Mutations in an antibody Fv designed against a molybdopterin synthase sulfur carrier subunit

The target was the molybdopterin synthase sulfur carrier subunit from Acidimicrobiales, or possibly one domain of it, with the sequence: MPRLLFFAAAREAAGLGAMDVTATTVSEAIGEAVARLPDSFGMVLPSCRVWLNGEPTDGHERCGEADEIAFIPPVSGGSL

The site considered here consisted mostly of loops rich in polar and charged residues, with some helix and a little strand.

The starting binder was an antibody Fv with a heavy chain (HC) and a light chain (LC): VH: QVHLQQSGAELMKPGASVKISCKATGYTITSYRTEWVKQRPGHGLEWLGEIDTSRGQIHYNEKFKGKATFTTDTSSNTAYMQLSSLTSEDSAVYYCSRPGPNGYMEYWGQGTSVTVSS VL: DIVMTQATPSIPVTPGESVSISCRSNKSLLNPLGINLLYWFLQRPGQSPRLLIFRASERASGVPDRFSGSGSGTAFTLRISRVEAADVGIYFCLQSMEPPFTFGAGTKLELK

Backbone model:
């Protein structure tokens, strides 16, 4: 199962630092997070950079066990 | 510079197996996923699946699970696809591909023609 | 599975003419990041496919600006202005929203 990691404002909005998902693509994994997490996460997501295993992603990639998807807000710690 | 060199054309008998190679130059084969694509005349392109050796992940299109098997050989920097129990429906051109900085499936091998005779 | 439909199998053109190629999907290709996971490829006779457009509208490096992609969700268009002889071949769309990743059947561009 891929693991989602939430940092800074994304962690605050999600209400947790990590969760496991059953998705088989990065896009599906993000969609599962949006569906399961509080609305506040969906509000922060547009300002986040999303990373697959330490590399930027646009969501096209397949994912599975051992993959990590990180949600990282801007370095300034606020909205864009 | 990134290059994918595939093995030559194959003429095969029904029921046999064939192994197609995809040799990578300009990068380490384990650093990127390798995609496999089938092209039959009149049937377009079909995604067979992908292999990411560094993460131990292999994903098959369910339609081709059991038909195609993906492997890599790190020492030769080569990806392989084996097709088993060949039939006339396996007659096609097969491509390897990998993602690049300009998008998904940016680099392509030249293709390997497999012909299964009756 | 997501079905990709290119309704027009062949388009005859005169050099210098502009042409549009359509691709439709039976499910939205717009992902939660606001990105359309739709790609366009050209396959010239006897060659492997070449990536032209990714994310529905972004040109791959080295692709002339007379190629442009547009559309969102379930309907997409590749536009080629001032068609040249080198543009002859088969154009395919591909989706990477949902496995298995699937291609359209192709649209062949032919010179009159």
């Amino acid at each position: 199962m891929p693991r989602l990691l939430f940092f800074a404002a994304a962690r605050e909005a999600a209400g947790l630092g990590a969760m496991d998902v059953t998705a088989t693509t990065v896009s599906e994994a993000i969609g599962e997070a949006v569906a399961r997490l509080p609305d506040s996460f969906g509000m922060v997501l547009p300002s986040c950079r999303v990373w697959l295993n330490g590399e930027p992603t646009d969501g096209h990639e397949r994912c599975g066990e051992a993959d990590e998807i990180a949600f990282i807000p801007p370095v300034s710690g606020g909205s864009l | 510079q990134v290059h994918l060199q595939q093995s030559g054309a194959e003429l095969m008998k029904p029921g046999a197996s064939v192994k197609i190679s995809c040799k990578a130059t300009g990068y380490t084969i384990t650093s990127y996923r390798t995609e496999w694509v089938k092209q039959r005349p009149g049937h377009g392109l079909e995604w067979l699946g992908e292999i990411d050796t560094s993460r131990g992940q292999i994903h098959y299109n369910e339609k081709f699970k059991g038909k195609a098997t993906f492997t890599t050989d790190t020492s030769s920097n080569t990806a392989y696809m084996q097709l088993s129990s060949l039939t006339s429906e396996d007659s096609a051109v097969y491509y390897c591909s990998r993602p690049g900085p300009n998008g998904y499936m940016e680099y392509w091998g030249q293709g390997t023609s497999v012909t299964v005779s009756s | 599975d997501i079905v990709m439909t290119q309704a027009t199998p062949s388009i005859p053109v005169t050099p210098g003419e502009s042409v549009s190629i359509s691709c439709r999907s039976n499910k939205s290709l717009l992902n939660p990041l606001g990105i359309n996971l739709l790609y366009w490829f050209l396959q010239r006779p006897g060659q492997s496919p070449r990536l032209l457009i990714f994310r529905a509208s972004e040109r791959a490096s080295g692709v002339p600006d007379r190629f442009s992609g547009s559309g969102s969700g379930t309907a997409f268009t590749l536009r080629i202005s001032r068609v040249e002889a080198a543009d002859v071949g088969i154009y395919f769309c591909l989706q990477s929203m949902e496995p298995p990743f699937t291609f359209g059947a192709g649209t062949k561009l032919e010179l009159k």

Binder residues are prefixed HC or LC, and unprefixed residues belong to the target. Numbering is sequential along each chain and follows no antibody scheme. Nothing was measured experimentally; all structures and binding effects were computational predictions.

The first mutant combined HC R33E, HC Y104V and LC N31R, and was predicted to be harmful to binding. Neither it nor the starting design could be placed reliably on the target, so contacts offered no explanation. The starting sequence remained the working design.

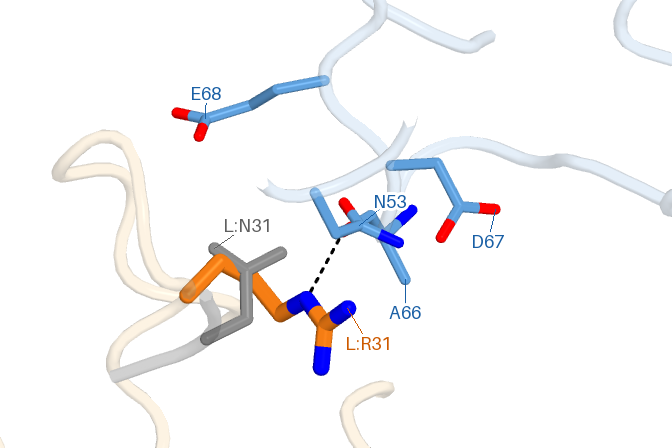
LC N31R near target N53, A66, D67 and E68, with the old binder overlaid on the new pose (old side chain gray, new one orange, target residues blue). Each close-up shows one of several predicted models, with close polar atoms joined by dashes; the discussion ignores those that don't recur across predictions.

LC P99D was expected to make a far better binder than the working design. The complex now had a well-defined model, in which the new CDR-L3 aspartate lay against target R62 and formed a salt bridge with it. Proline offers no charge to an arginine, so this pairing plausibly anchored the interface, although freeing the loop backbone may also have helped. The mutation was carried forward.

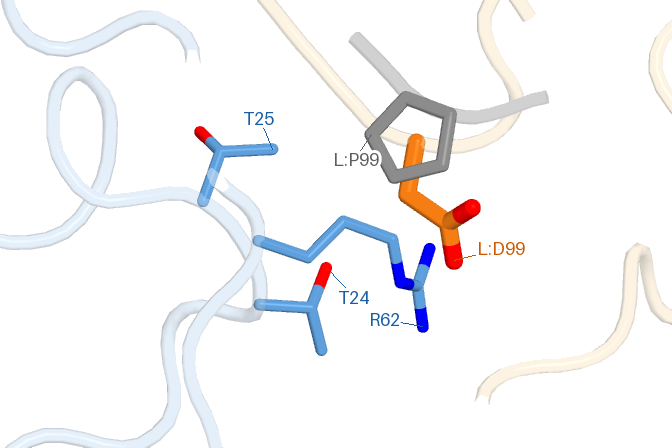
LC P99D with target T24, T25 and R62.

The mutant bearing HC Q57R, HC Y104N and LC D99E showed a computed loss in affinity. HC R57 kept the glutamine's hydrogen bond to the E65 backbone and added a salt bridge to D67, but brought positive charge close to R62. HC N104 exchanged packing on H60 for a bond to its backbone, and LC E99 still paired with R62. Elsewhere, HC E50 gained a salt bridge to R62, while hydrogen bonds from HC R33 to H60 and HC R55 to the R62 backbone disappeared. Repulsion and lost packing may have outweighed the additions, and the set was discarded.

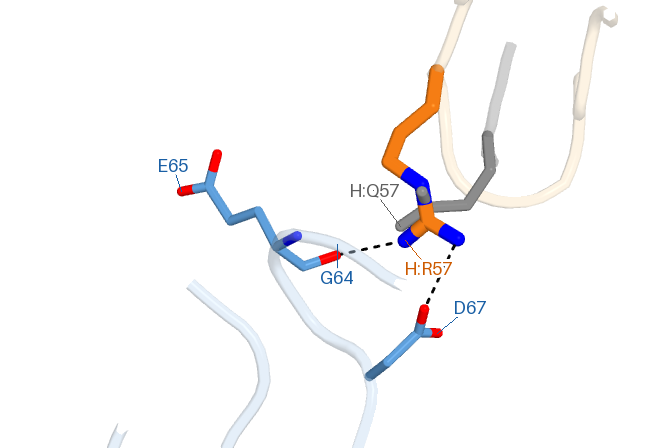
HC Q57R with target G64, E65 and D67.

For HC E106D with LC E98S, the predicted change in binding was an increase. LC E98 had pressed against target E28, putting like charges together, whereas the small, neutral serine hydrogen-bonded to it. HC position 106 made no lasting target contact in either form. Relief of repulsion was thus the likelier cause, though neither mutation was tested alone. Both entered the working design.

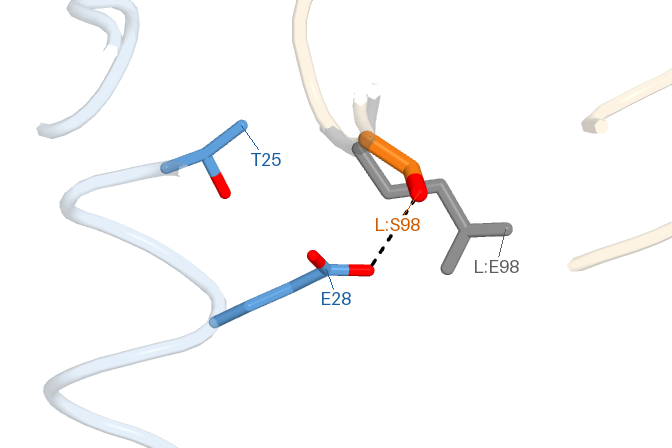
LC E98S with target T25 and E28.

Introducing LC R55N and LC S98Y was detrimental to modelled binding. In CDR-L2, the salt bridge from LC R55 to D58 gave way to a hydrogen bond. The tyrosine rested against E28 without the hydrogen bond that serine had made. Either change could have left an acidic target residue less well partnered, and neither was kept.

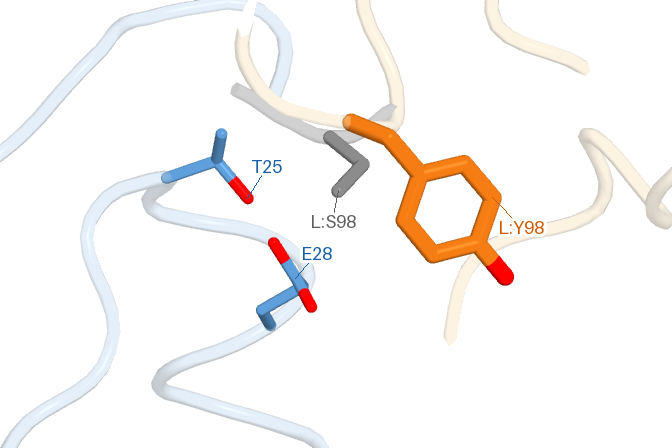
LC S98Y with target T25 and E28.

LC N31Q, LC L33V and LC R55Y together were predicted to give a far poorer binder, for which no dependable placement emerged. In the working design, LC N31 hydrogen-bonded to S27 and the D58 backbone, LC L33 packed against I30 and D58, and LC R55 paired with the charge of D58. Lengthening the amide, shortening the hydrophobic side chain and removing the positive charge probably disturbed this shared patch. The working design was unchanged.

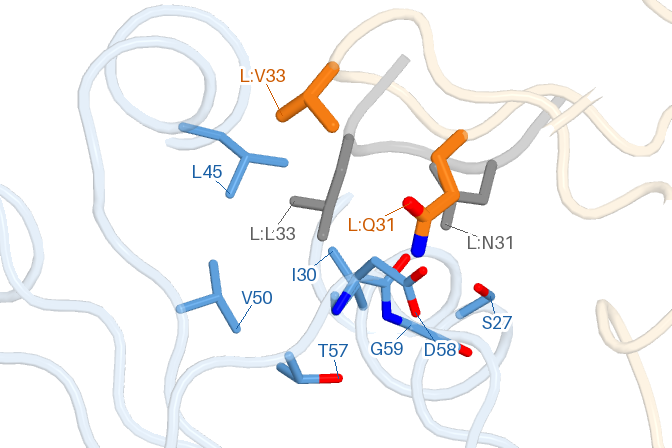
LC N31Q and LC L33V, overlaid on the working design's pose, with target S27, I30, V50 and D58.

LC N31D alone produced a large loss in predicted affinity and was rejected. Here too the model lacked a reliable binding arrangement. Aspartate nearly matches asparagine in shape, but it cannot donate the amide's hydrogen bonds, and it would put negative charge beside D58. This suggested that the contacts with S27 and the D58 backbone depended on a neutral donor.

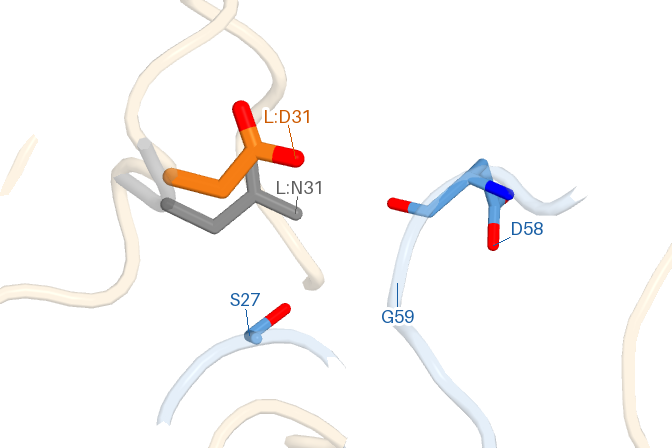
LC N31D, overlaid on the working design's pose, with target S27, D58 and G59.

With HC Q57H and LC P32Q, computed binding showed essentially no change. The histidine preserved the hydrogen bond to the E65 backbone and also touched G64. LC Q32 lay against I30 and V34, where proline had met S27 and I30. Further packing appeared from LC L37 to G59 and from LC F101 to T25, without evident benefit. The mutations were not adopted.

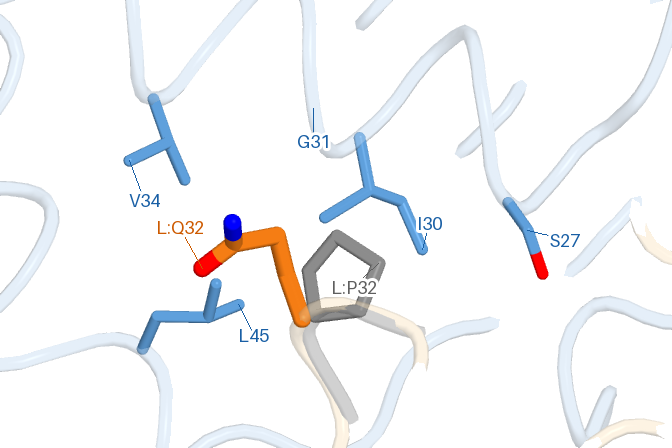
LC P32Q with target S27, I30 and V34.

LC F101W was predicted to be inconsequential for binding. The phenylalanine had packed against R62, and the larger indole reached T25 and E61 as well. Either ring apparently served as a surface for the arginine, and the working design kept phenylalanine.

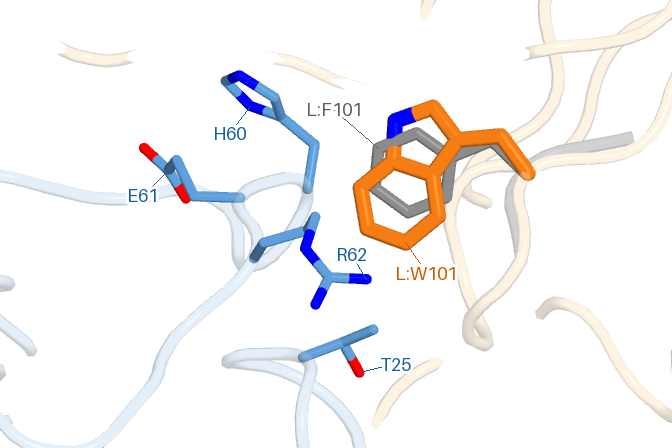
LC F101W with target T25, H60, E61 and R62.

The mutant combining HC D52N, HC Y104V and LC F101W was predicted to bind better than the working design. HC position 52 had no persistent target contact before or after. HC V104 packed against H60 as the tyrosine had, and LC W101 now met H60 as well as R62. HC E50 gained a salt bridge to R62 and LC D99 settled against T24, while HC Q57 lost its bond to the E65 backbone. Since tryptophan alone had been neutral, the gain presumably required one or both HC mutations. The smaller valine may have made room around H60, or removing the aspartate's charge may have suited the largely acidic site. All three were carried forward.

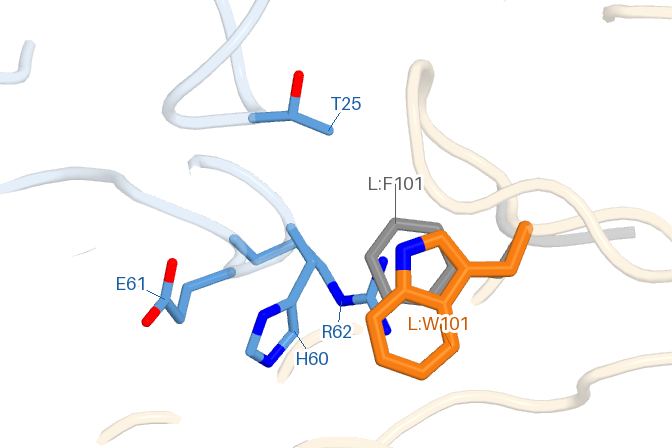
LC F101W in the combined mutant, with target T25, H60, E61 and R62.

The mutant carrying HC R33K and LC L37V had about the same computed affinity. The lysine only grazed E61 and R62 and lacked the arginine's hydrogen bond to H60, while valine maintained the leucine's packing on H60. The HC E50 salt bridge and the contact of LC W101 with H60 were lost, and HC Q57 regained the E65 backbone. The contacts did not explain why these losses cost so little. Neither mutation was retained.

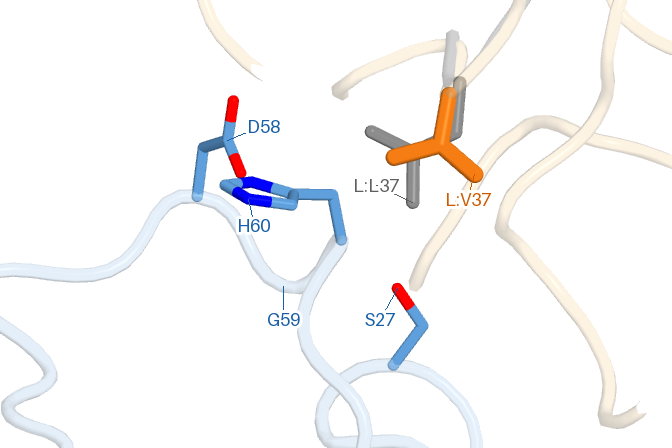
LC L37V with target S27, D58, G59 and H60.

For HC E50R with LC S98V, predicted binding decreased sharply, and the Fv could no longer be positioned with confidence. HC E50 had formed a salt bridge with R62, so an arginine there would face a like charge. Valine at LC position 98 could not reproduce the serine's hydrogen bond to E28. The charge reversal was a plausible main cause but was not isolated, and both mutations were dropped.

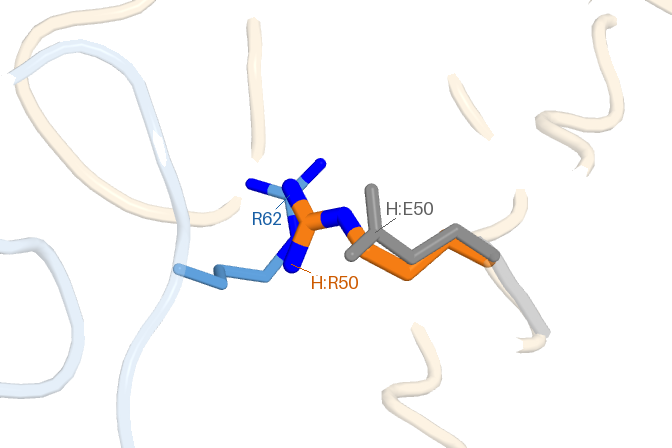
HC E50R, overlaid on the working design's pose, with target R62.

HC R33S was of little consequence for modelled binding and was not kept. The serine made no stable target contact, so the hydrogen bond to H60 vanished. HC R55 also lost its bond to N53 and LC W101 its packing on H60, whereas HC Q57 engaged G64 and the E65 backbone. As with lysine at this position, the arginine appeared dispensable, perhaps because CDR-H2 compensated.

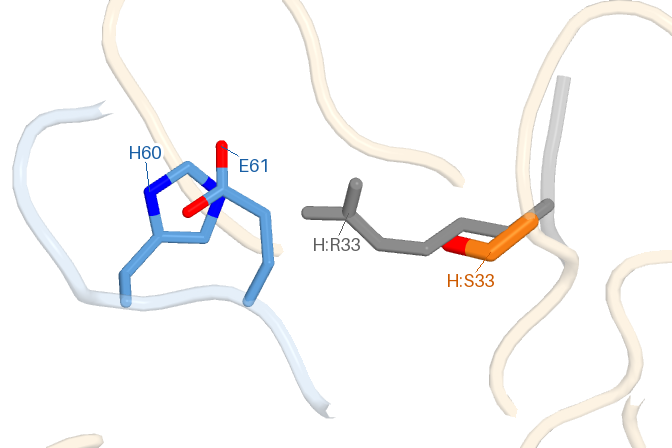
HC R33S with target H60 and E61.

LC P32G, LC L37I and LC S98Y were expected to yield a poorer binder than the working design. Glycine gave up the proline's packing on S27 and I30 and merely brushed I30 and L45. Isoleucine still met H60, and tyrosine again replaced the hydrogen bond to E28 with packing. The HC E50 salt bridge disappeared, as did the contacts of LC S96 and LC W101 with H60. A looser CDR-L1 or added bulk beside E28 could have been responsible, and the set was discarded.

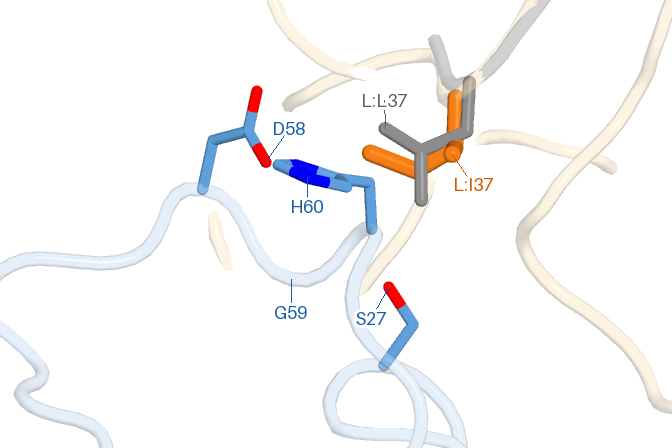
LC L37I with target S27, D58, G59 and H60.

The mutant with HC G103Q, LC K27N and LC W101E showed no appreciable change in predicted affinity. The first two positions made no steady contact with the target before or after. LC E101 lost the tryptophan's packing on H60 but formed a salt bridge with R62, possibly an even trade. These mutations were not carried forward.

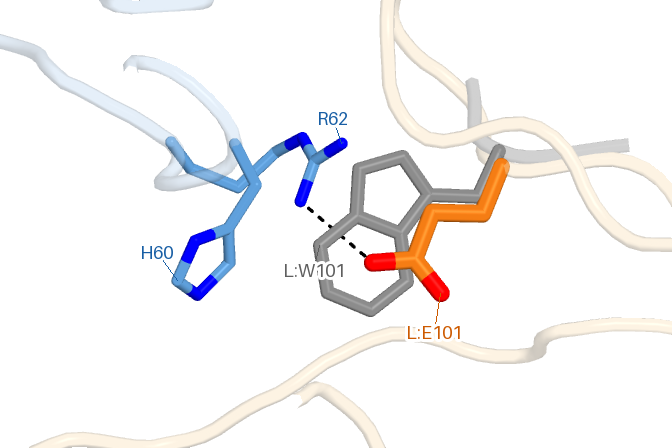
LC W101E with target H60 and R62.

The best design overall carried HC D52N, HC Y104V, HC E106D, LC E98S, LC P99D and LC F101W. It had a confidently modelled interface and was predicted to bind far better than the start. Its sequence was: VH: QVHLQQSGAELMKPGASVKISCKATGYTITSYRTEWVKQRPGHGLEWLGEINTSRGQIHYNEKFKGKATFTTDTSSNTAYMQLSSLTSEDSAVYYCSRPGPNGVMDYWGQGTSVTVSS VL: DIVMTQATPSIPVTPGESVSISCRSNKSLLNPLGINLLYWFLQRPGQSPRLLIFRASERASGVPDRFSGSGSGTAFTLRISRVEAADVGIYFCLQSMSDPWTFGAGTKLELK

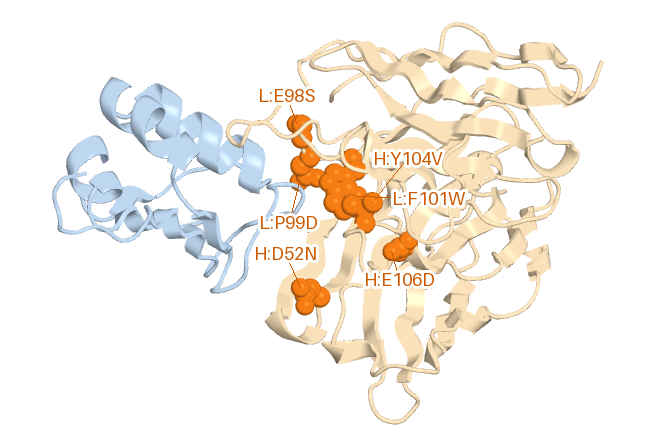
The whole final complex, with the target pale blue, the binder pale orange and side chains that differ from the start as orange spheres.

Taken together, the predictions favored a binder that met target R62 with acidic side chains, at LC D99 and HC E50, and flanked it with the rings of HC W47, HC H59 and LC W101. Around S27, I30 and D58 they favored a short, neutral amide at LC N31, nonpolar packing from LC P32 and LC L33, and a positive charge at LC R55. Target E28 was best matched by the small hydrogen-bonding LC S98, H60 by nonpolar neighbors such as HC V104 and LC L37, and D67 was paired with HC R55. Of these preferences, only LC D99 and LC N31 were supported by single mutations; the rest were inferred from combined mutants or the final model.

HC position 33 tolerated lysine or serine, and LC position 101 an aromatic or acidic side chain. The predictions chiefly argued against placing negative charge beside E28 or D58, or positive charge beside R62. Less directly, they also disfavored a bulky or nonpolar residue at LC position 98 and loss of the salt bridge to D58.